Engineer: How does a binder grip a helix that mixes charged side chains with small and greasy ones? That is the problem at this site on UPF0102 protein E6G45_07550, from Actinomycetota, and the binder is a nanobody.

Target sequence: MSAKKKQPPGSPPSRASTRAIGSRAERRVLWHYRLRGYRILGANVWIGGYELDLVVRRGGTLVFCEVKAKGGRDRGDPLEMVSPEKQRRLRRAAEAWLAANLEHAGLDVRFDVLALREGRLERVPL

Starting nanobody: QVQLQESGGGLVQAGGSLRLSCAASGNILSSDLAGWYRQAPGKEREFVAAILSSGLEVYADSVKGRFTISRDNAKNTVYLQMNSLKPEDTAVYYCASILRGYWGQGTQVTVSS

This is the structural model for those sequences.
Amino acid sequence: MSAKKKQPPGSPPSRASTRAIGSRAERRVLWHYRLRGYRILGANVWIGGYELDLVVRRGGTLVFCEVKAKGGRDRGDPLEMVSPEKQRRLRRAAEAWLAANLEHAGLDVRFDVLALREGRLERVPL
Amino acid sequence: QVQLQESGGGLVQAGGSLRLSCAASGNILSSDLAGWYRQAPGKEREFVAAILSSGLEVYADSVKGRFTISRDNAKNTVYLQMNSLKPEDTAVYYCASILRGYWGQGTQVTVSS
Repeated sequence: MSAKKKQPPGSPPSRASTRAIGSRAERRVLWHYRLRGYRILGANVWIGGYELDLVVRRGGTLVFCEVKAKGGRDRGDPLEMVSPEKQRRLRRAAEAWLAANLEHAGLDVRFDVLALREGRLERVPL
Repeated sequence: QVQLQESGGGLVQAGGSLRLSCAASGNILSSDLAGWYRQAPGKEREFVAAILSSGLEVYADSVKGRFTISRDNAKNTVYLQMNSLKPEDTAVYYCASILRGYWGQGTQVTVSS
């Protein structure tokens, strides 16, 4: 029997729907994959000290997608290349995710980095 | 050109052991999720074992306790020690650099009863 009546302020969301809805850029990327037949396996997944923005699958293809948020007013071009450090973090998070989700091992793995720019999703080079 | 080459396959009686090796050109196996998969005739390729860059090992339930994956970074080589082999382990075994998407050509393992 659950005895908890409320959660403290600032607690992490406890439901998947709350975790899946983040920035407007994240929602646009979610729909990008859904319209193309991908199933969402995870969103904003914290694992191994890093965060995976989206994990999606269609058939034999597994995609780890990083969503570049439109930042503040002057942080530079959203098409800026992903730094080598960020790429290493993404790969390590993907490693940890697969180790915890072995039913998805053996798929063709792809990494996508998408940015929302002027209402359009654009692929950022890795 | 990155190439992965498996070796060590062969014919063995049930209950026996084999050690597979996977050698890579370059340091690709030491910096990636390296793994072994297998495919029996008429079946889909299935996961066997993987070793993370941290050294953490993961195994399919069907091989836990019988198979051991290891890596020698100095030789850029990944191994699969297979003990207590069963006829059901008969398959072509493939080495992979999983996150980079490189695959070897495979080595046949046949376990006779």

Analyst: Every structure and binding outcome here is calculated from a model, not measured. Numbering is sequential along each chain, with no antibody scheme.

The target helix presents Arg91, Arg92 and Glu95 alongside Ala94, Leu98, Ala99 and Leu102. The binder's Leu33 in CDR1 and Leu52 and Ser53 in CDR2 gather around Glu95, while its Val58 in CDR2 and Leu99 in CDR3 cover nonpolar surface. Framework residues Tyr37, Arg45 and Phe47 meet the target between Leu102 and Gly106.

Engineer: What happens when the binder has Ser53 to Ile together with Leu99 to Glu?

Analyst: Computed binding stays about level, though the nanobody sits differently. Ser53 hydrogen-bonds to the target's Glu95, whereas Ile finds no lasting partner. Leu99 rests against the target's Arg91, Ala94, Glu95 and Phe111, whereas Glu brings its negative charge close to Glu95. With the pose altered, the tie says little about either change in the original arrangement. The starting design remains the running best.

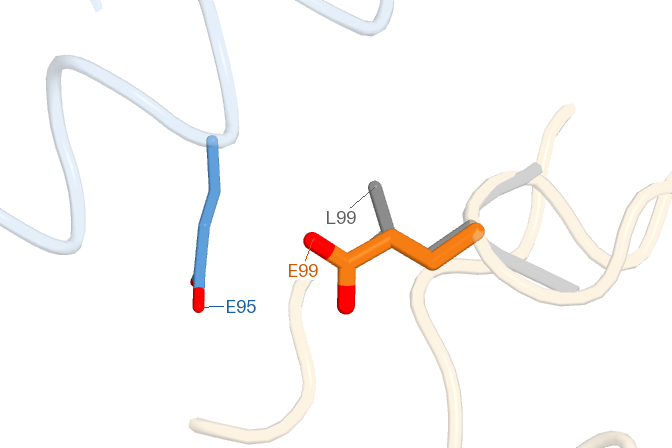
Leu99 to Glu near target Glu95, with the old binder laid onto the new pose; the old side chain is gray, the new one orange and target residues blue. These views use one predicted model apiece and draw its polar contacts as dashes; some don't hold up in repeat predictions, and the text doesn't count them.

Engineer: And Ser53 to Lys alone?

Analyst: The modelled interface deteriorates, and the mutant has no reliable placement. Lys might seem a natural partner for the target's Glu95, but it replaces a compact hydrogen-bonding group with a long cation near the target's Arg92. Size or repulsion could be responsible.

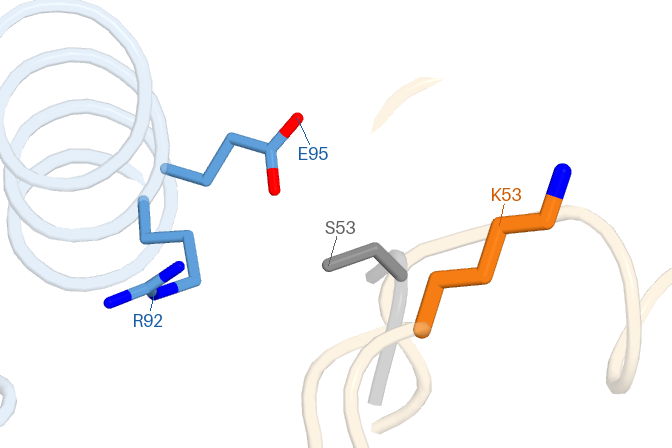
Ser53 to Lys, with target Arg92 and Glu95.

Engineer: Next door in CDR2, what about Leu52 to Asn?

Analyst: This is expected to be a much weaker binder. Leu52 lies against the target's Glu95 and Ala99, and with Asn the prediction cannot settle on a complex. A short polar amide is probably a poor replacement for that hydrocarbon surface.

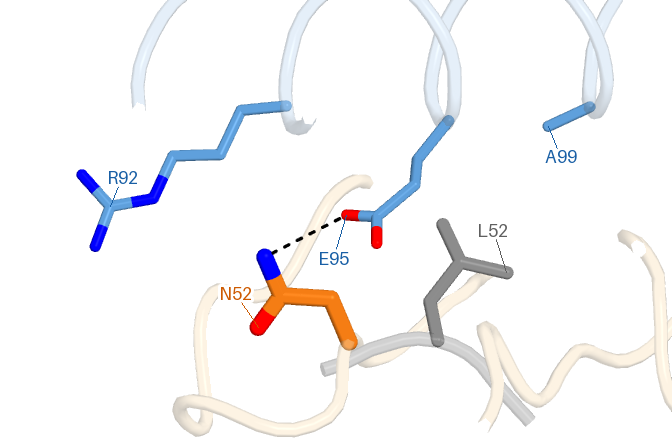
Leu52 to Asn, with target Arg92, Glu95 and Ala99.

Engineer: How does Leu52 to Arg compare?

Analyst: The modelled interface holds about even. Arg gives up Leu's contact with the target's Ala99 but forms a salt bridge with Glu95 and leans on Ala96, while the binder's Leu99 picks up the target's Val109. The long stem and charged tip seem to compensate without adding anything overall, so Leu stays.

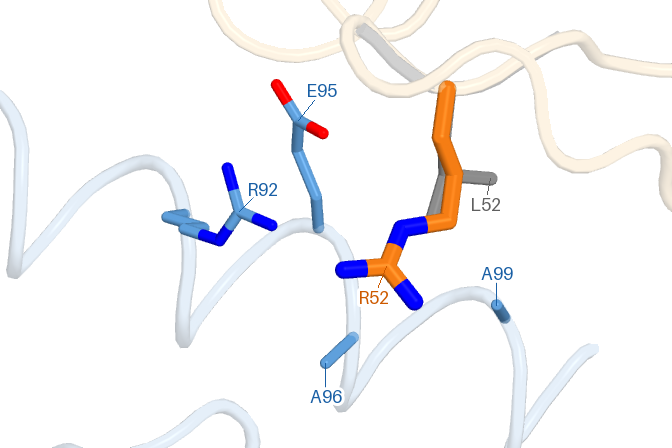
Leu52 to Arg, with target Arg92, Glu95, Ala96 and Ala99.

Engineer: What comes of pairing Leu56 to Arg with Val58 to Leu, both in CDR2?

Analyst: Computed binding goes up, and this mutant becomes the running best. Leu56 has no steady partner, and Arg only grazes the target's Ala99. Leu58 covers the target's Ala99 and Leu102 just as Val does, perhaps more snugly given its extra carbon. Elsewhere, the binder's Leu99 gains the target's Val109 and its Leu52 loses the target's Ala99. The changes arrive together, so neither can claim the gain.

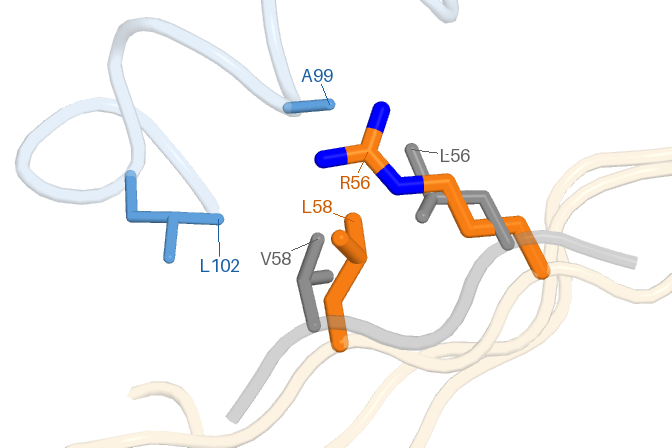
Val58 to Leu and Leu56 to Arg, with target Ala99 and Leu102.

Engineer: On that background, what does Leu33 to Met do in CDR1?

Analyst: The modelled interface improves, so Met33 joins the running best. Both side chains lie against the target's Glu95 and Leu98. With Met, the backbone also hydrogen-bonds to Glu95, a bond present at the start but missing after the CDR2 changes. The flexible, unbranched side chain may let the loop settle more comfortably, although the binder's Leu99 slips off the target's Val109.

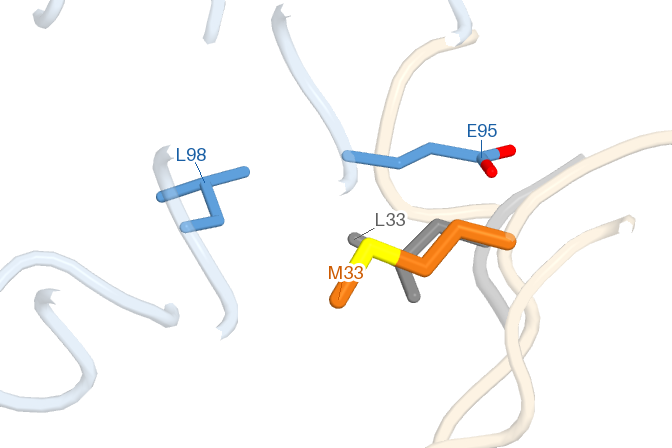
Leu33 to Met, with target Glu95 and Leu98.

Engineer: In CDR3, how does Leu99 to Tyr fare?

Analyst: Computed binding goes down sharply. The binder's Leu99 nestles among the target's Ala94, Phe111 and the stems of Arg91 and Glu95, whereas the Tyr mutant yields no trustworthy complex. A rigid ring tipped with a hydroxyl may simply not fit there.

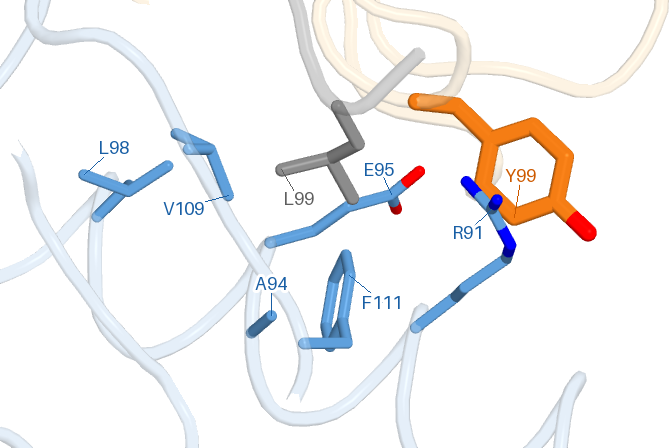
Leu99 to Tyr, with the mutant laid onto the earlier pose beside target Arg91, Ala94, Glu95 and Phe111.

Engineer: And Leu99 to Phe, combined with Asp32 to Trp in CDR1?

Analyst: The modelled interface deteriorates severely, again with no dependable arrangement. Trp removes the binder's Asp32 from an awkward spot near the target's like-charged Glu95, but adds a great deal of bulk. Phe puts another ring where Leu fits. That agrees with a dislike of aromatics at binder position 99, though Trp could equally be at fault.

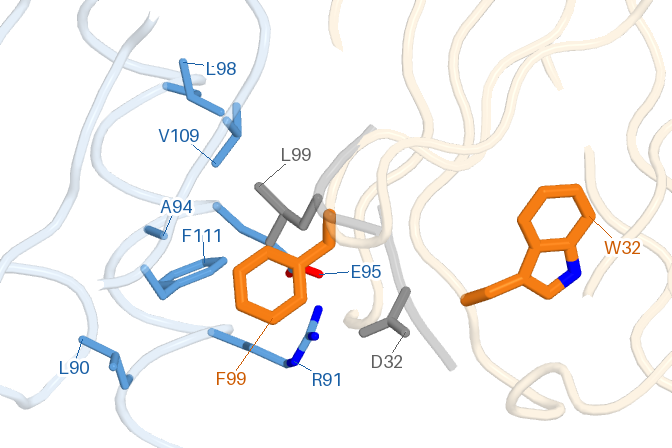
Leu99 to Phe and Asp32 to Trp, with the mutant laid onto the earlier pose beside target Arg91, Ala94, Glu95 and Phe111.

Engineer: Back in CDR2, what about Leu52 to Lys with Arg56 to Thr?

Analyst: A far weaker binder is expected. Where Leu52 presses on the target's Glu95, Lys only skims Glu95, Ala96 and Ala99, without the salt bridge that Arg makes here. Thr56 loses the light touch on Ala99, and the binder's Met33 comes away from the target's Leu98. The contact along the helix appears to loosen, but the blame cannot be divided between the changes.

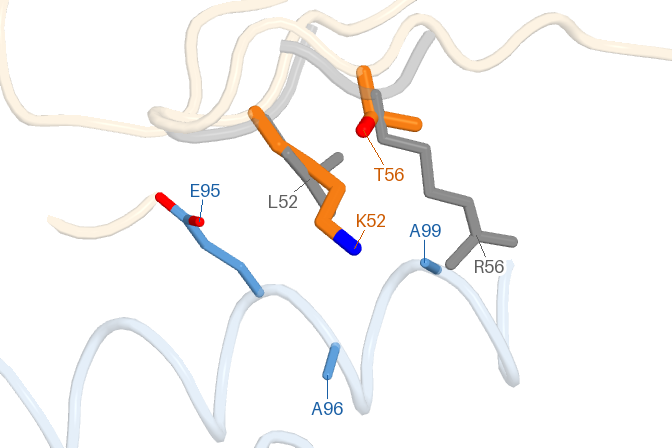
Leu52 to Lys and Arg56 to Thr, with target Glu95, Ala96 and Ala99.

Engineer: What is the effect of Ser53 to Asp?

Analyst: Computed binding goes down. Asp makes a salt bridge with the target's Arg92 and keeps the backbone hydrogen bond to Glu95, but the serine hydroxyl's bond to Glu95 is gone and a carboxylate now sits near that acid. Since Lys also loses, I infer that a spot between opposite charges suits a small neutral group that can donate and accept hydrogen bonds.

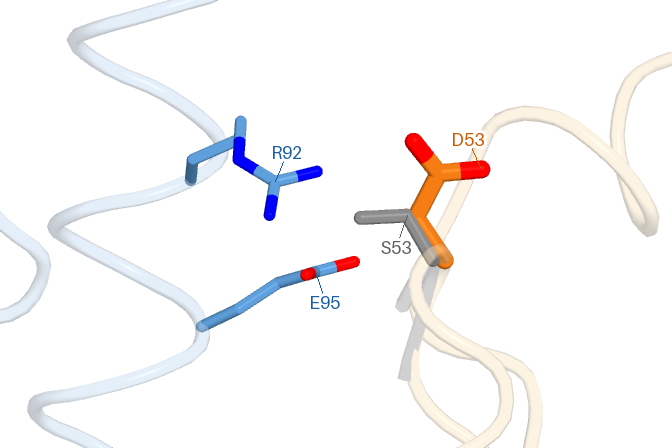
Ser53 to Asp, with target Arg92 and Glu95.

Engineer: How does Leu52 to Asn behave in the present running best?

Analyst: Once more the modelled interface deteriorates badly. Leu's contact with the target's Glu95 gives way to a complex too uncertain to interpret. Seeing this on both backgrounds supports the idea that the position needs more hydrocarbon than Asn offers.

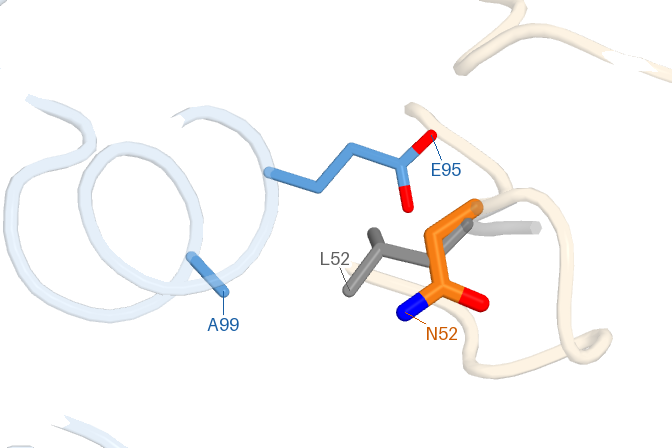
Leu52 to Asn, with target Glu95 and Ala99.

Engineer: And Leu58 to Tyr?

Analyst: That mutant is expected to bind much more weakly. Both Leu and Tyr lie against the target's Ala99, so the contacts do not explain the drop. The ring may be too large for a place that accepts Val and Leu.

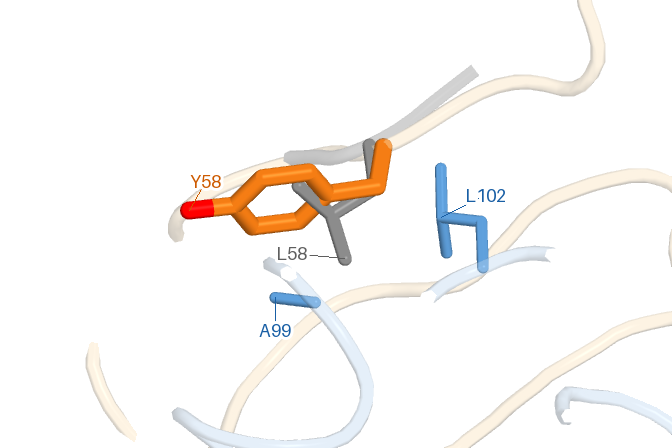
Leu58 to Tyr, with target Ala99 and Leu102.

Engineer: What does Leu99 to Glu do by itself?

Analyst: Computed binding goes down. Glu still lies along the target's Arg91, but loses Leu's fit against Ala94, Glu95 and Phe111 and brings like charge close to Glu95. The binder's Asp32 is no longer near that acid, which evidently does not make up for it. The earlier tie involving this change comes with a second change and another pose, so this is the cleaner comparison.

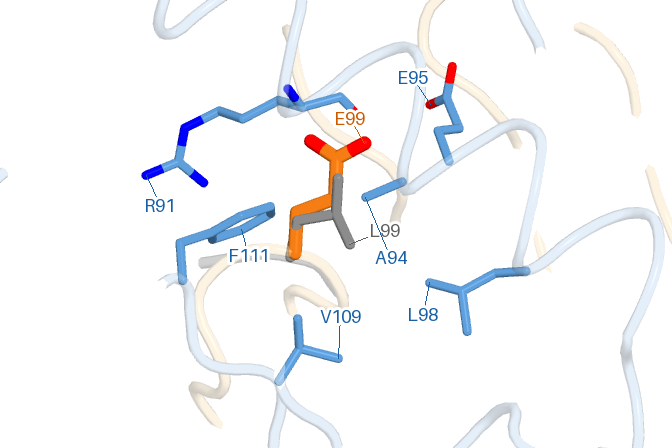
Leu99 to Glu, with target Arg91, Ala94, Glu95 and Phe111.

Engineer: One step back along CDR3, what about Ile98 to Pro?

Analyst: The modelled interface improves greatly, making this the running best. The binder's Ile98 only brushes the target's Leu98 and Val109, and Pro brushes just Val109. The gains lie in CDR1, where Asp32 now forms salt bridges with the target's Arg91 and Arg92, and the Ser31 backbone hydrogen-bonds to Arg92. The framework's Tyr37 gives up its hydrogen bond to the backbone of the target's Gly106. Proline restricts the backbone, so it may shape CDR3 in a way that seats the neighbouring loop better.

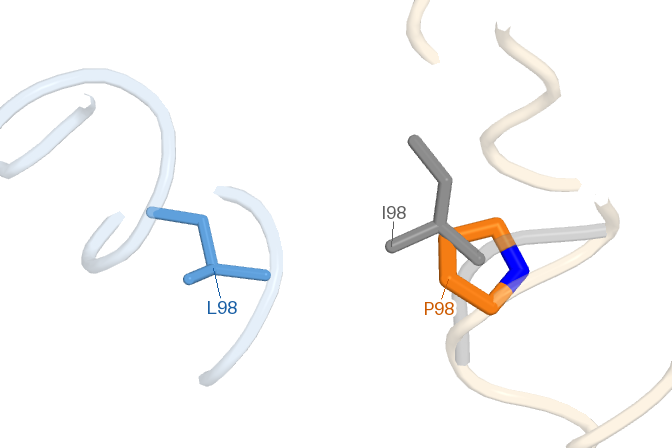
Binder Ile98 to Pro, with target Leu98.

Engineer: From there, how does Asp32 to Asn fare?

Analyst: Computed binding hardly moves. The salt bridges to the target's Arg91 and Arg92 disappear, leaving Asn in faint contact with Arg91 and Glu95. The binder's Ser31 loses its bond to Arg92 and Ser53 no longer rests on it, while the binder's Leu99 gains the target's Leu98. Those salt bridges therefore seem insufficient to explain the benefit of proline. Asp stays.

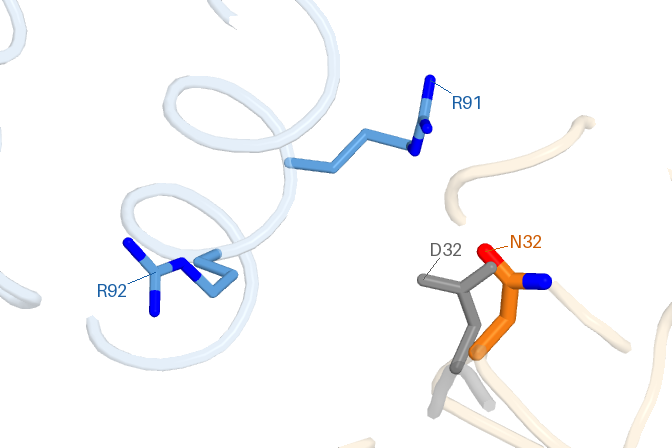
Asp32 to Asn, with target Arg91 and Arg92.

Engineer: And its neighbour, Ser31 to Gly?

Analyst: The expected binding strength is about the same. The hydrogen bond to the target's Arg92 comes from the backbone, so Gly makes it too. The side chain appears dispensable, but removing it gains nothing, and Ser is retained.

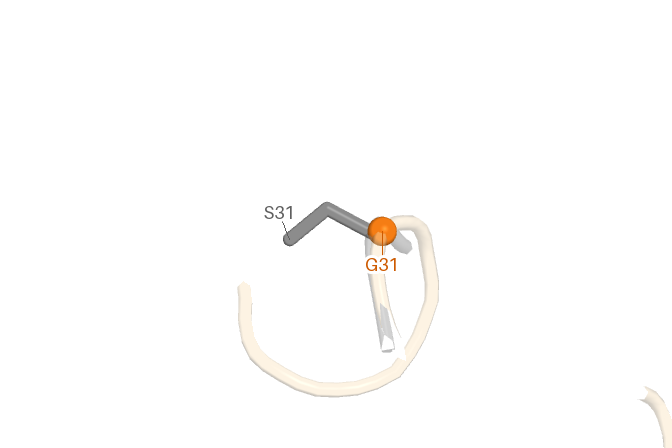
Ser31 to Gly, with no target residue close enough to be drawn.

Engineer: What happens with Met33 to Leu, restoring the starting residue?

Analyst: The modelled interface is essentially unchanged. Leu keeps the backbone hydrogen bond and side-chain contact with the target's Glu95, though it loses Leu98. The earlier advantage of Met thus seems to depend on the background, perhaps because the bond now forms with either residue. The running best keeps Met.

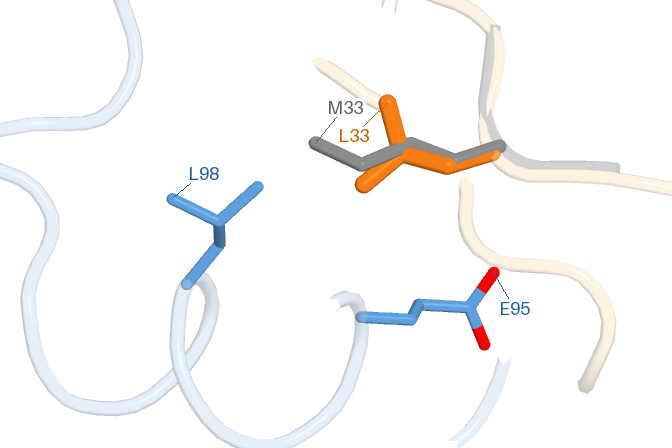
Met33 to Leu, with target Glu95 and Leu98.

Engineer: What about Ile28 to Val, in CDR1?

Analyst: It makes no appreciable difference to computed binding. Neither residue holds a contact with the target, so trimming a carbon probably goes unnoticed at the interface. Ile stays.

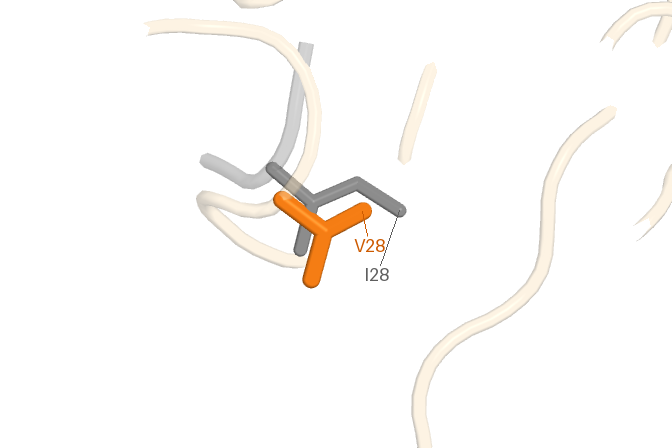
Ile28 to Val, with no target residue near enough to be drawn.

Engineer: Which design comes out best overall?

Analyst: The one carrying Leu33 to Met, Leu56 to Arg, Val58 to Leu and Ile98 to Pro. It is expected to be a far stronger binder than the start, and its interface is predicted with confidence.

Final nanobody: QVQLQESGGGLVQAGGSLRLSCAASGNILSSDMAGWYRQAPGKEREFVAAILSSGRELYADSVKGRFTISRDNAKNTVYLQMNSLKPEDTAVYYCASPLRGYWGQGTQVTVSS

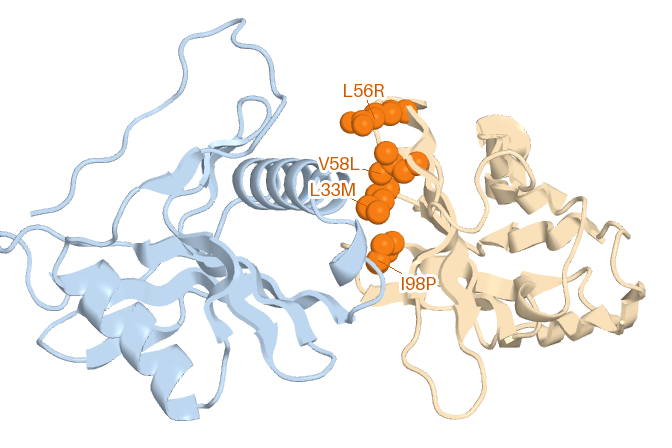
The whole final complex, with the target pale blue, the binder pale orange and side chains that differ from the start as orange spheres.

Engineer: So what does this target want from a binder?

Analyst: The predictions favor moderately sized aliphatic side chains along its helix. On the binder, that means Leu99 against the target's Arg91, Ala94, Glu95, Val109 and Phe111, Leu58 over the target's Ala99 and Leu102, and Met or Leu at 33 and Leu at 52 against Glu95. Arg is also tolerated at 52 in the starting background.

They favor a small neutral Ser at binder position 53, bonding to the target's Arg92 and Glu95, and Pro at binder position 98, apparently for loop shape. Binder position 32 accepts Asp or Asn, and 31 contributes through its backbone. The framework's Tyr37, Arg45 and Phe47 hold the target's Leu102 to Asp108 stretch, though no mutant tests them.

On the binder, the predictions argue against aromatic rings at 58 and 99, Glu at 99, Asn at 52, and either charge at 53, even where a salt bridge is on offer.